A nanobody against a WXG100 family protein from Lachnospiraceae

The starting design was a nanobody (VHH) that rested all three of its CDR loops against a helical surface of the target, a WXG100 family type VII secretion protein from Lachnospiraceae. All structures and outcomes described here were computed, and none was measured in an experiment.

Target sequence: MGGELNINYTDLLEKSDIAENYCADLRKNMGCLYDAVNKLNGGWESPSKEEFVKVFREDFKKLEMMAENMIKISGCIRYAIDAYQKTERQVSNFIDEM

Starting design: EVQLVESGGGLVQAGGSLRLSCAASGRLFSIYNMGWFRQAPGKERTFVARIISYSGTTYYADSVKGRFTISRDNAKNTVYLQMNSLKPEDTAIYYCAAKLSFEPDEPYDYWGQGTQVTVSS

This is the structural model for those sequences.
């Protein structure tokens, strides 16, 4: 039974992988959308287009921040797991060498 | 975190060609927007080219348009700069850079050490 810590590692790594994949998919779509809007904006003048581009850029910054934060969170999770596993190995090695 | 290492620099005659490589380490290379910059002796670092993640859309400084081509290979975690019709004015240290932001004016987050390109007349 006593695999709760092992289950937590595996579950956290799986969740981290899933989050990274969703973030990668989101950013793929964000890149395509950004390019499409820039192509629409080039050289063309209209009050309706100008307002659309303004609102788009504001919302796009929010999306960029959210995606960036998700990447940072995933990195923090992986760092924490690596640090915890390293400590467990060090304790295990110390005991074995006694 | 991403670490970038440029290679392929060297001495080449004017009119010649050179291909720079930028090997990236770290997770999720494919999501980063990548760029090349250069710094001539006594000058500030200037933009050369960038390539957008996934879409592959490229942008170039006017001084290199038609002569330089940026590309990327996500399977090899590598960005390339093919430099053709080289001129003495292209002499510089070339830097690879990476960022998550799609905005051209936002600063790049990660930088390589640079590789020297020298174009003799």
């Amino acid at each position: 039974m006593g695999g709760e810590l092992n289950i937590n590692y595996t579950d956290l790594l799986e969740k981290s992988d899933i989050a990274e994949n969703y973030c990668a998919d989101l950013r793929k779509n964000m890149g395509c959308l950004y390019d499409a809007v820039n192509k629409l904006n080039g050289g063309w003048e209209s009050p309706s287009k100008e307002e659309f581009v303004k609102v788009f850029r504001e919302d796009f910054k929010k999306l960029e921040m959210m995606a960036e934060n998700m990447i940072k969170i995933s990195g923090c999770i992986r760092y924490a797991i690596d640090a915890y596993q390293k400590t467990e190995r060090q304790v295990s090695n110390f005991i074995d060498e006694m | 975190e991403v670490q970038l290492v440029e290679s392929g620099g060297g001495l080449v005659q004017a009119g010649g060609s050179l291909r720079l490589s930028c090997a990236a380490s770290g997770r999720l290379f494919s999501i980063y927007n990548m760029g090349w910059f250069r710094q001539a002796p006594g000058k500030e670092r200037t933009f050369v080219a960038r390539i957008i993640s996934y879409s592959g859309t490229t942008y170039y400084a006017d001084s290199v348009k038609g002569r330089f081509t940026i590309s990327r290979d996500n399977a090899k975690n590598t960005v390339y700069l093919q430099m053709n019709s080289l001129k003495p004015e292209d002499t510089a240290i070339y830097y690879c850079a990476a960022k998550l932001s799609f905005e051209p004016d936002e600063p790049y987050d990660y930088w390589g050490q640079g590789t020297q390109v020298t174009v003799s007349s």

Residues are numbered sequentially along each chain, without an antibody numbering scheme. Target residues are always labelled as such, and all others belong to the binder. CDR1 lay against target Asp17, Glu20, Ala24 and Ile71, CDR2 reached target Lys28 and Asp35, and CDR3 spanned target Tyr34, Arg57, Phe60, Glu64 and Glu68. All three loops touched target Arg27. Each design was made from the current lead, initially the starting design, and compared with it.

Design 1 put histidine in place of Arg27 (CDR1), which formed salt bridges with target Asp17 and Glu20, and methionine in place of Leu100 (CDR3), which packed against target Arg27 and Glu68. The pair was expected to hurt. No reliable binding position emerged, and the two effects could not be separated.

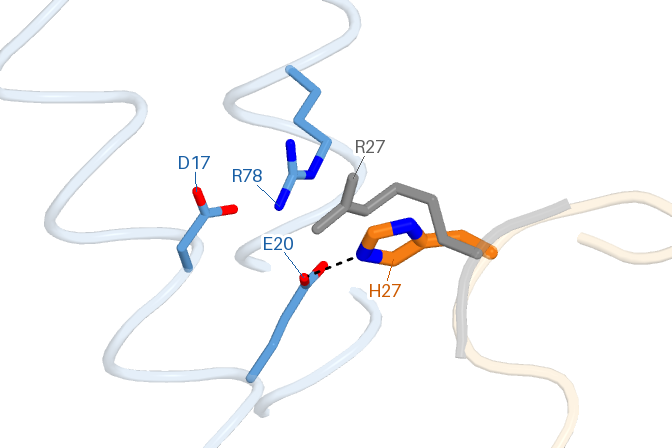
Histidine (new, orange) in place of binder Arg27 (old, gray), with target Asp17, Glu20 and Arg78 in blue. Here and below, any dashes link polar atoms that lie close in one sampled model; the discussion ignores those that don't recur across predictions.

Design 2 had leucine in place of Ser53 (CDR2), which only grazed target Arg27. Predicted affinity was essentially unchanged, and the lead was kept. Leucine packed against that arginine, but Tyr54 stopped doing so and Thr57 lost its packing with target Asp35, perhaps cancelling the gain.

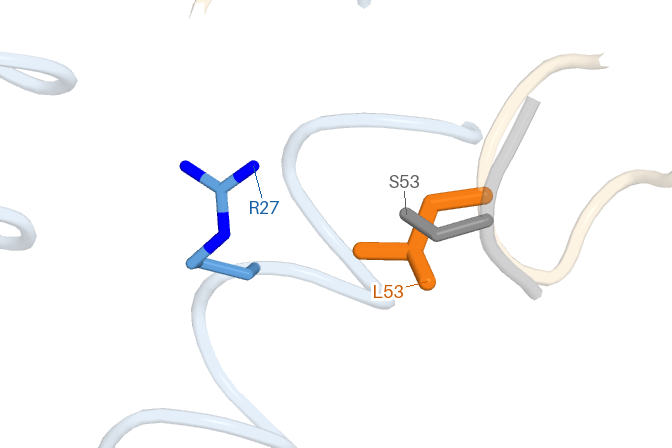
Leucine in place of binder Ser53, beside target Arg27.

Design 3 combined isoleucine in place of Thr57 (CDR2), a hydrogen-bond partner of target Asp35, with leucine in place of Ser101 (CDR3), which lightly touched target Glu64. The predicted effect was strongly negative, and the binder's placement was uncertain. Either the missing threonine hydroxyl or added bulk at 101 could have been responsible.

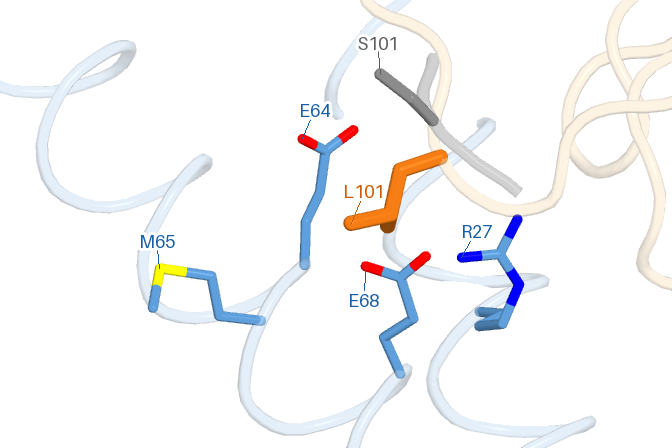
Leucine in place of binder Ser101, overlaid on the earlier pose near target Arg27, Glu64, Met65 and Glu68.

Design 4 carried tyrosine in place of Leu28 (CDR1), which lay against target Glu20, and isoleucine in place of Leu100, which lay against target Arg27 and Glu68. Together they were expected to reduce affinity. Without a dependable model of the complex, neither could be singled out.

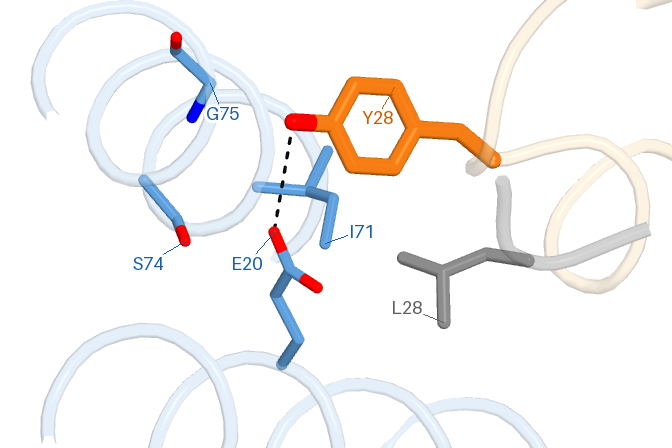
Tyrosine in place of binder Leu28, with target Glu20, Ile71, Ser74 and Gly75.

Design 5 had only threonine in place of Arg27, the partner of target Asp17 and Glu20 and a like-charged neighbour of target Arg78. This was expected to hurt, and the pose was unresolved. A short, neutral side chain cannot form salt bridges, which probably mattered more than relief from repulsion.

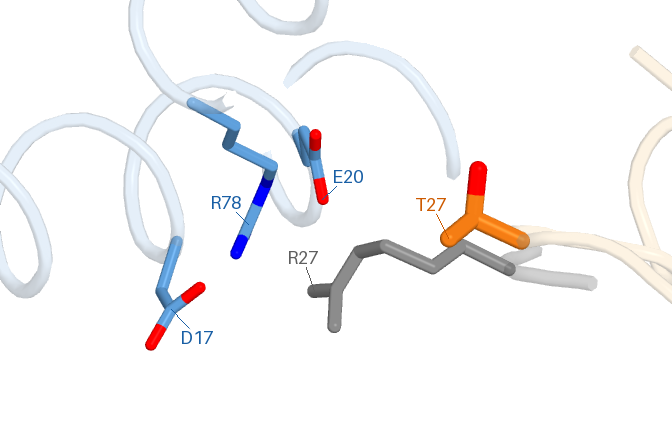
Threonine in place of binder Arg27, with target Asp17, Glu20 and Arg78.

Design 6 put lysine in place of Leu28, which packed against target Glu20. The predicted effect was negative, with no well-defined pose. Although a positive charge might seem suited to a neighbouring glutamate, leucine's nonpolar packing was apparently more useful.

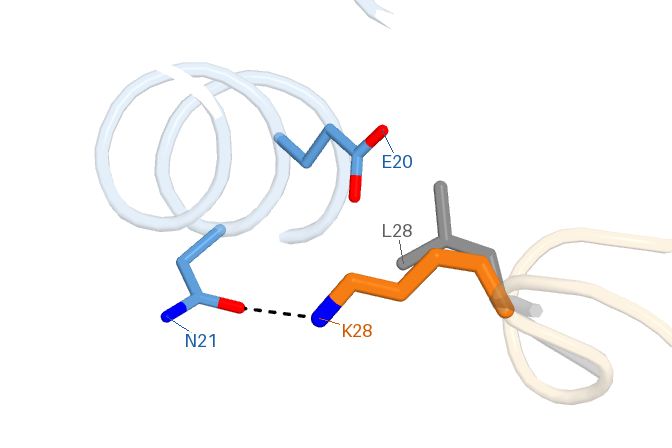
Lysine in place of binder Leu28, near target Glu20 and Asn21.

Design 7 paired isoleucine in place of the salt-bridging Arg27 with lysine in place of Pro104 (CDR3), which brushed target Tyr34. A large drop in affinity was predicted, and the binder could not be placed reliably. Losing the charge pairs probably contributed, and removing proline may also have loosened the loop.

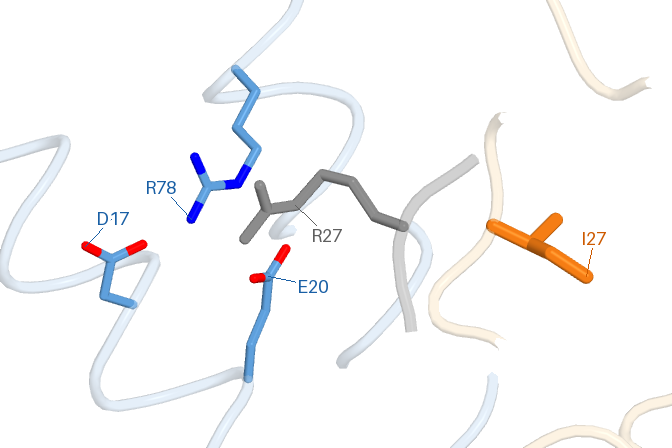
Isoleucine in place of binder Arg27, overlaid on the earlier pose with target Asp17, Glu20 and Arg78.

Design 8 introduced aspartate in place of Asn33 (CDR1), which had slight contact with target Arg27, and tyrosine in place of Leu100, which packed against target Arg27 and Glu68. The pair was expected to enhance affinity, and this design became the current lead. Asp33 formed a salt bridge with target Arg27, while Tyr100 kept the backbone hydrogen bond to that arginine and extended its packing to target Glu64 and Ala67. Tyr54 shifted toward target Gly31 and Asp35, and Thr57 lost its hydrogen bond. Both charge pairing and wider coverage were plausible causes.

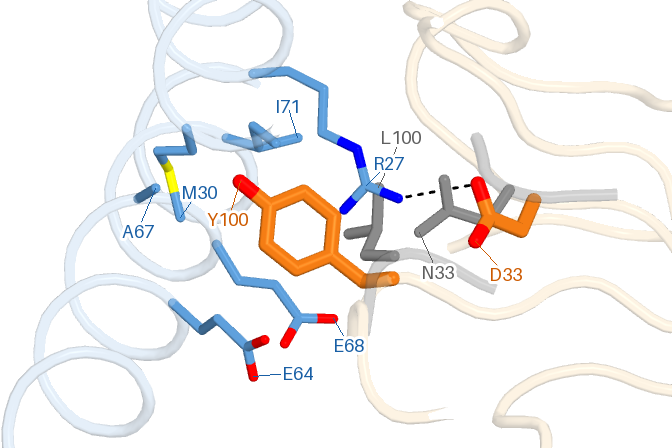
Tyrosine in place of binder Leu100 and aspartate in place of Asn33, with target Arg27, Glu64, Ala67 and Glu68.

Design 9 placed tyrosine at Ser101, which now hydrogen-bonded to target Glu64. The replacement was expected to hurt badly, and no trustworthy pose was found. The ring may have been too large for this part of the loop.

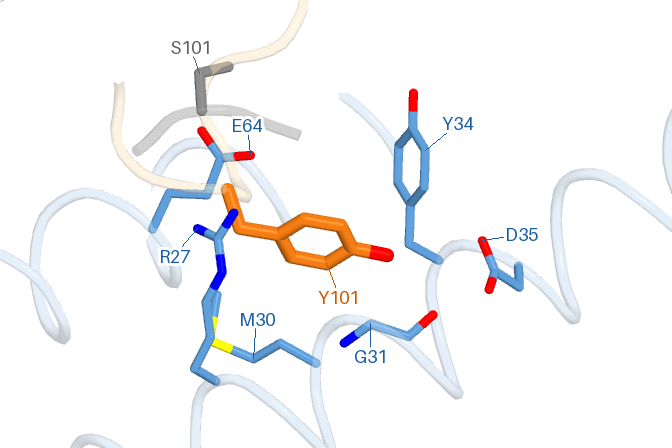
Tyrosine in place of binder Ser101, overlaid on the earlier pose near target Arg27, Tyr34 and Glu64.

Design 10 had isoleucine in place of Phe102 (CDR3), which packed against target Arg27, Met30, Gly31, Tyr34, Phe60 and Glu64. It was expected to make little difference and was not adopted. Isoleucine retained that packing except with target Glu64, although Glu103 lost its hydrogen bond to target Tyr34. This largely nonpolar patch apparently did not require an aromatic ring.

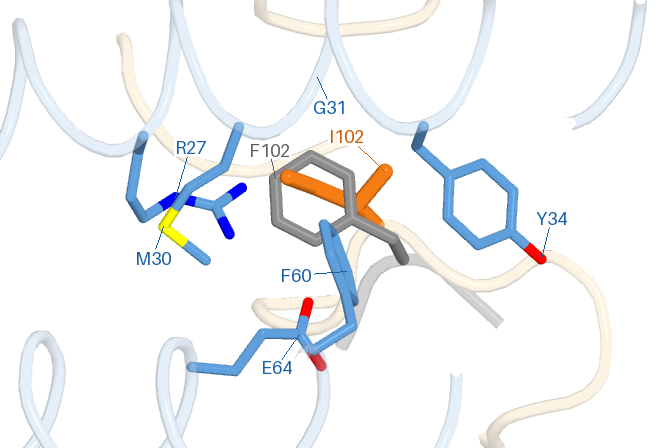
Isoleucine in place of binder Phe102, among target Arg27, Met30, Gly31, Tyr34, Phe60 and Glu64.

Design 11 combined glutamate in place of Ser53, now hydrogen-bonded to target Arg27, with tyrosine in place of Phe102 in the nonpolar patch. The predicted effect was negative. Glu53 scarcely reached the arginine, while Tyr102 hydrogen-bonded to its backbone but no longer packed against target Glu64. The lost serine bond or the cost of burying a hydroxyl might explain the decline.

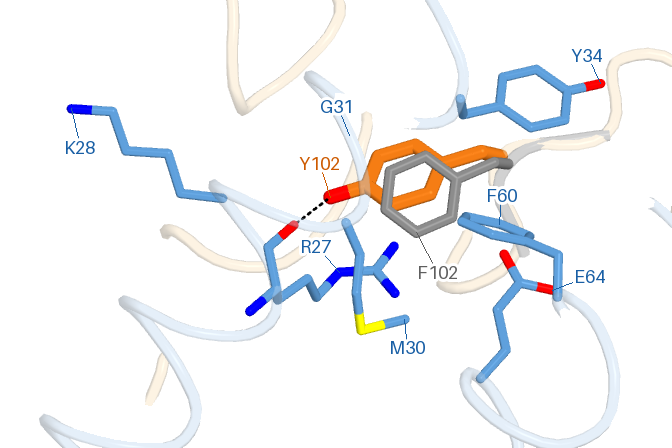
Tyrosine in place of binder Phe102, with target Arg27, Met30, Gly31, Tyr34 and Phe60.

Design 12 put glycine in place of Ser101, the hydrogen-bond partner of target Glu64. This was expected to help, and the design became the current lead. Glycine only skimmed target Arg27 and Glu64, so the contacts did not explain the gain. A tight space or a backbone conformation favoring glycine would also fit the earlier results with leucine and tyrosine.

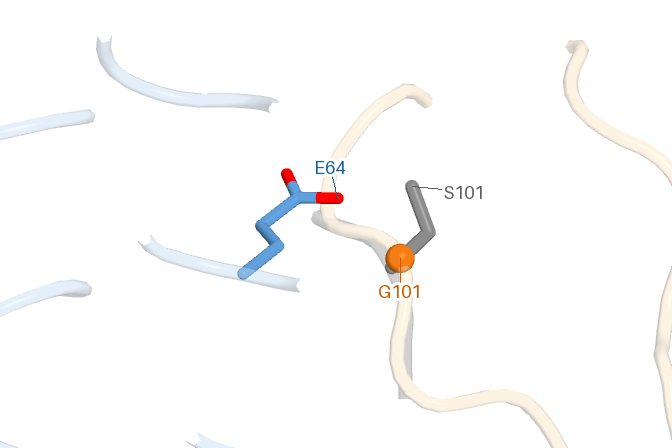
Glycine in place of binder Ser101, beside target Glu64.

Design 13 had lysine in place of Arg27, which paired with target Asp17 and Glu20, and leucine in place of Phe102, which covered the nonpolar patch. These replacements were expected to reduce affinity. Lys27 lost the salt bridges yet stayed near the positive target Arg78, and Leu102 lost packing with target Met30, Gly31 and Glu64. Either loss could have counted, despite the conserved chemistry.

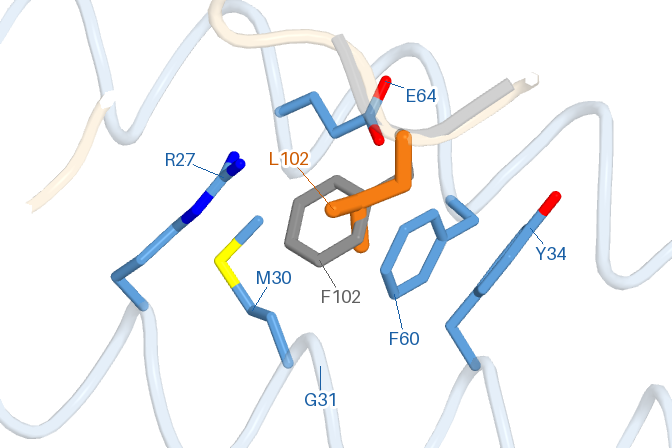
Leucine in place of binder Phe102, with target Arg27, Met30, Gly31, Tyr34, Phe60 and Glu64.

Design 14 carried glutamate in place of Tyr32 (CDR1), which hydrogen-bonded to target Glu68. The predicted effect was strongly negative, leaving the pose in doubt. Exchanging a hydrogen-bond donor for a negative charge probably turned attraction into repulsion.

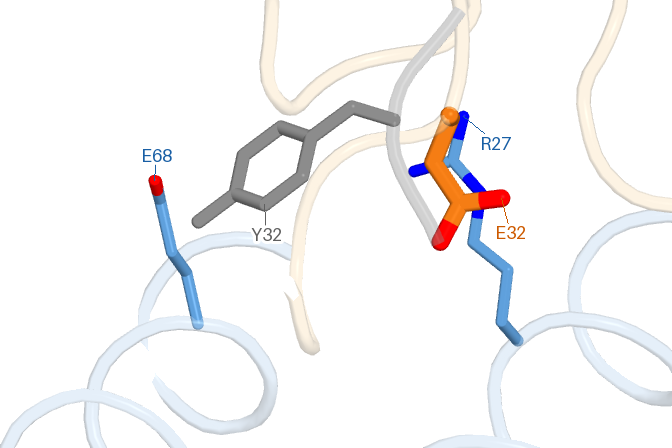
Glutamate in place of binder Tyr32, overlaid on the earlier pose with target Arg27 and Glu68.

Design 15 put leucine in place of Asp33, the salt-bridge partner of target Arg27, and isoleucine in place of Tyr100, which covered target Arg27, Glu64, Ala67 and Glu68. The pair was expected to reduce affinity sharply. No reliable pose remained, plausibly because the charge and the broad ring were removed together.

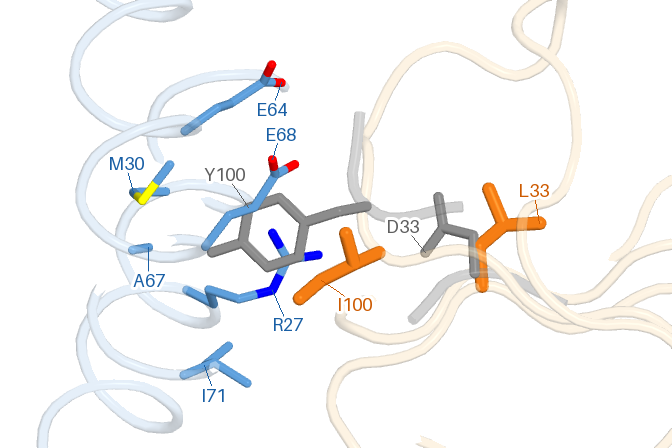
Isoleucine in place of binder Tyr100 and leucine in place of Asp33, with target Arg27, Glu64, Ala67 and Glu68.

Design 16 restored leucine in place of Tyr100, the ring lying across target Glu64 and Ala67, while retaining Asp33. The reversal was expected to hurt. Leucine reached neither of those target residues, and hydrogen bonds disappeared from Tyr32 and Tyr110 to target Glu68 and from Ser53 to target Arg27. This isolated a contribution from Tyr100, which probably also steadied neighbouring contacts.

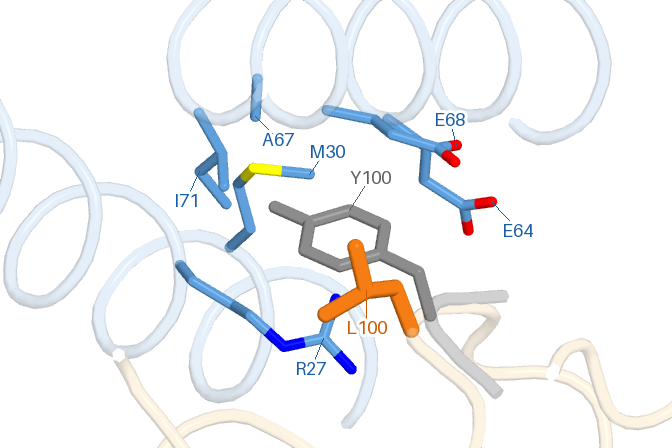
Leucine in place of binder Tyr100, with target Arg27, Glu64, Ala67 and Glu68.

Design 17 had glutamine in place of Phe102, which lay in the patch around target Met30, Tyr34 and Phe60. A large negative effect was predicted. Glutamine packed only against target Tyr34 and Phe60, and Ser53 lost its hydrogen bond to target Arg27. Given that isoleucine was tolerated, the polar amide was probably a poor match for this surface.

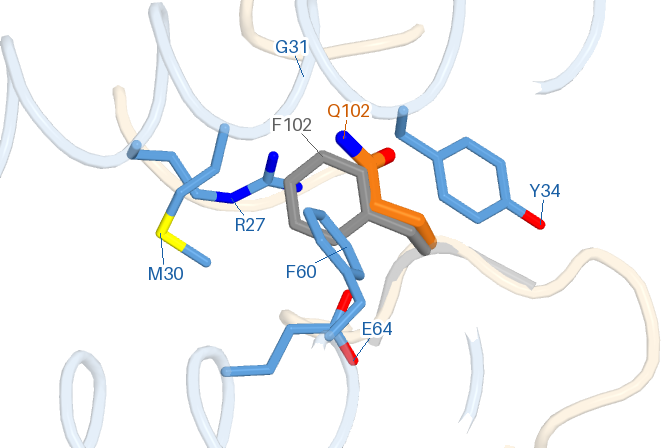
Glutamine in place of binder Phe102, with target Arg27, Met30, Gly31, Tyr34, Phe60 and Glu64.

Design 18 combined valine in place of Ile31 (CDR1), which packed against target Ala24, Arg27 and Ile71, with aspartate in place of Glu106 (CDR3), which formed a salt bridge with target Lys61. The pair was expected to enhance affinity and was carried into the current lead. Both shorter residues kept their contacts, while Leu28 gained packing with target Cys23 and Tyr100 with target Ile71. The loops may have settled more closely, although neither replacement was tested alone.

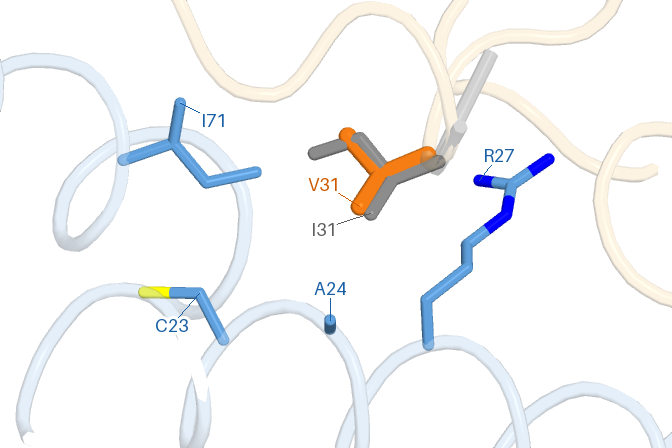
Valine in place of binder Ile31, with target Cys23, Ala24, Arg27 and Ile71.

Design 19 put leucine in place of Tyr100, whose packing now included target Ile71, and serine in place of Glu103 (CDR3), which hydrogen-bonded to target Tyr34 and formed a salt bridge with target Arg57. The predicted effect was negative. Leu100 again missed target Glu64 and Ala67, Ser103 lost both polar interactions, and Phe102 lost its backbone hydrogen bond to target Glu64. Since leucine alone had been unfavorable, serine's share remained unclear.

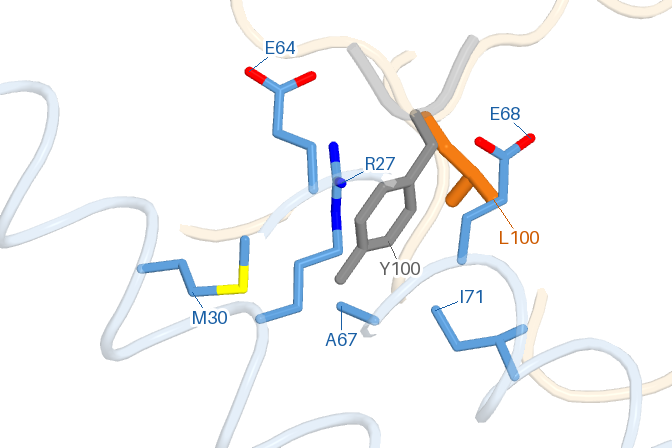
Leucine in place of binder Tyr100, with target Arg27, Glu64, Ala67, Glu68 and Ile71.

The best design overall was design 18, carrying Val31, Asp33, Tyr100, Gly101 and Asp106. Its predicted binding was much better than that of the starting design, and its modelled interface was of moderate confidence.

Final sequence: EVQLVESGGGLVQAGGSLRLSCAASGRLFSVYDMGWFRQAPGKERTFVARIISYSGTTYYADSVKGRFTISRDNAKNTVYLQMNSLKPEDTAIYYCAAKYGFEPDDPYDYWGQGTQVTVSS

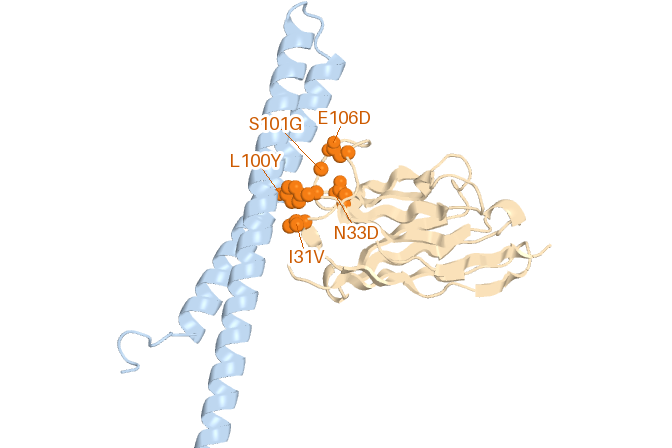
The final complex, with the target pale blue, the binder pale orange and side chains differing from the start as orange spheres.

The predictions favored a binder that surrounded target Arg27, with an acidic partner at 33, a hydrogen-bonding serine at 53 and packing from 31, 100 and 102. They favored a broad tyrosine ring at 100, glycine at 101, and phenylalanine or isoleucine at 102 for the patch around target Met30, Tyr34 and Phe60. In CDR1, the preferred residues were arginine at 27 facing target Glu20, leucine at 28 and tyrosine at 32 facing target Glu68. Acidic residues at 103 and 106 complemented target Arg57 and Lys61, although their individual value was not isolated, nor was that of Val31 or Asp33. The predictions argued against losing the binder's Arg27, placing a positive charge at 28 or a negative one at 32, shrinking 100, enlarging 101 or putting a polar side chain at 102.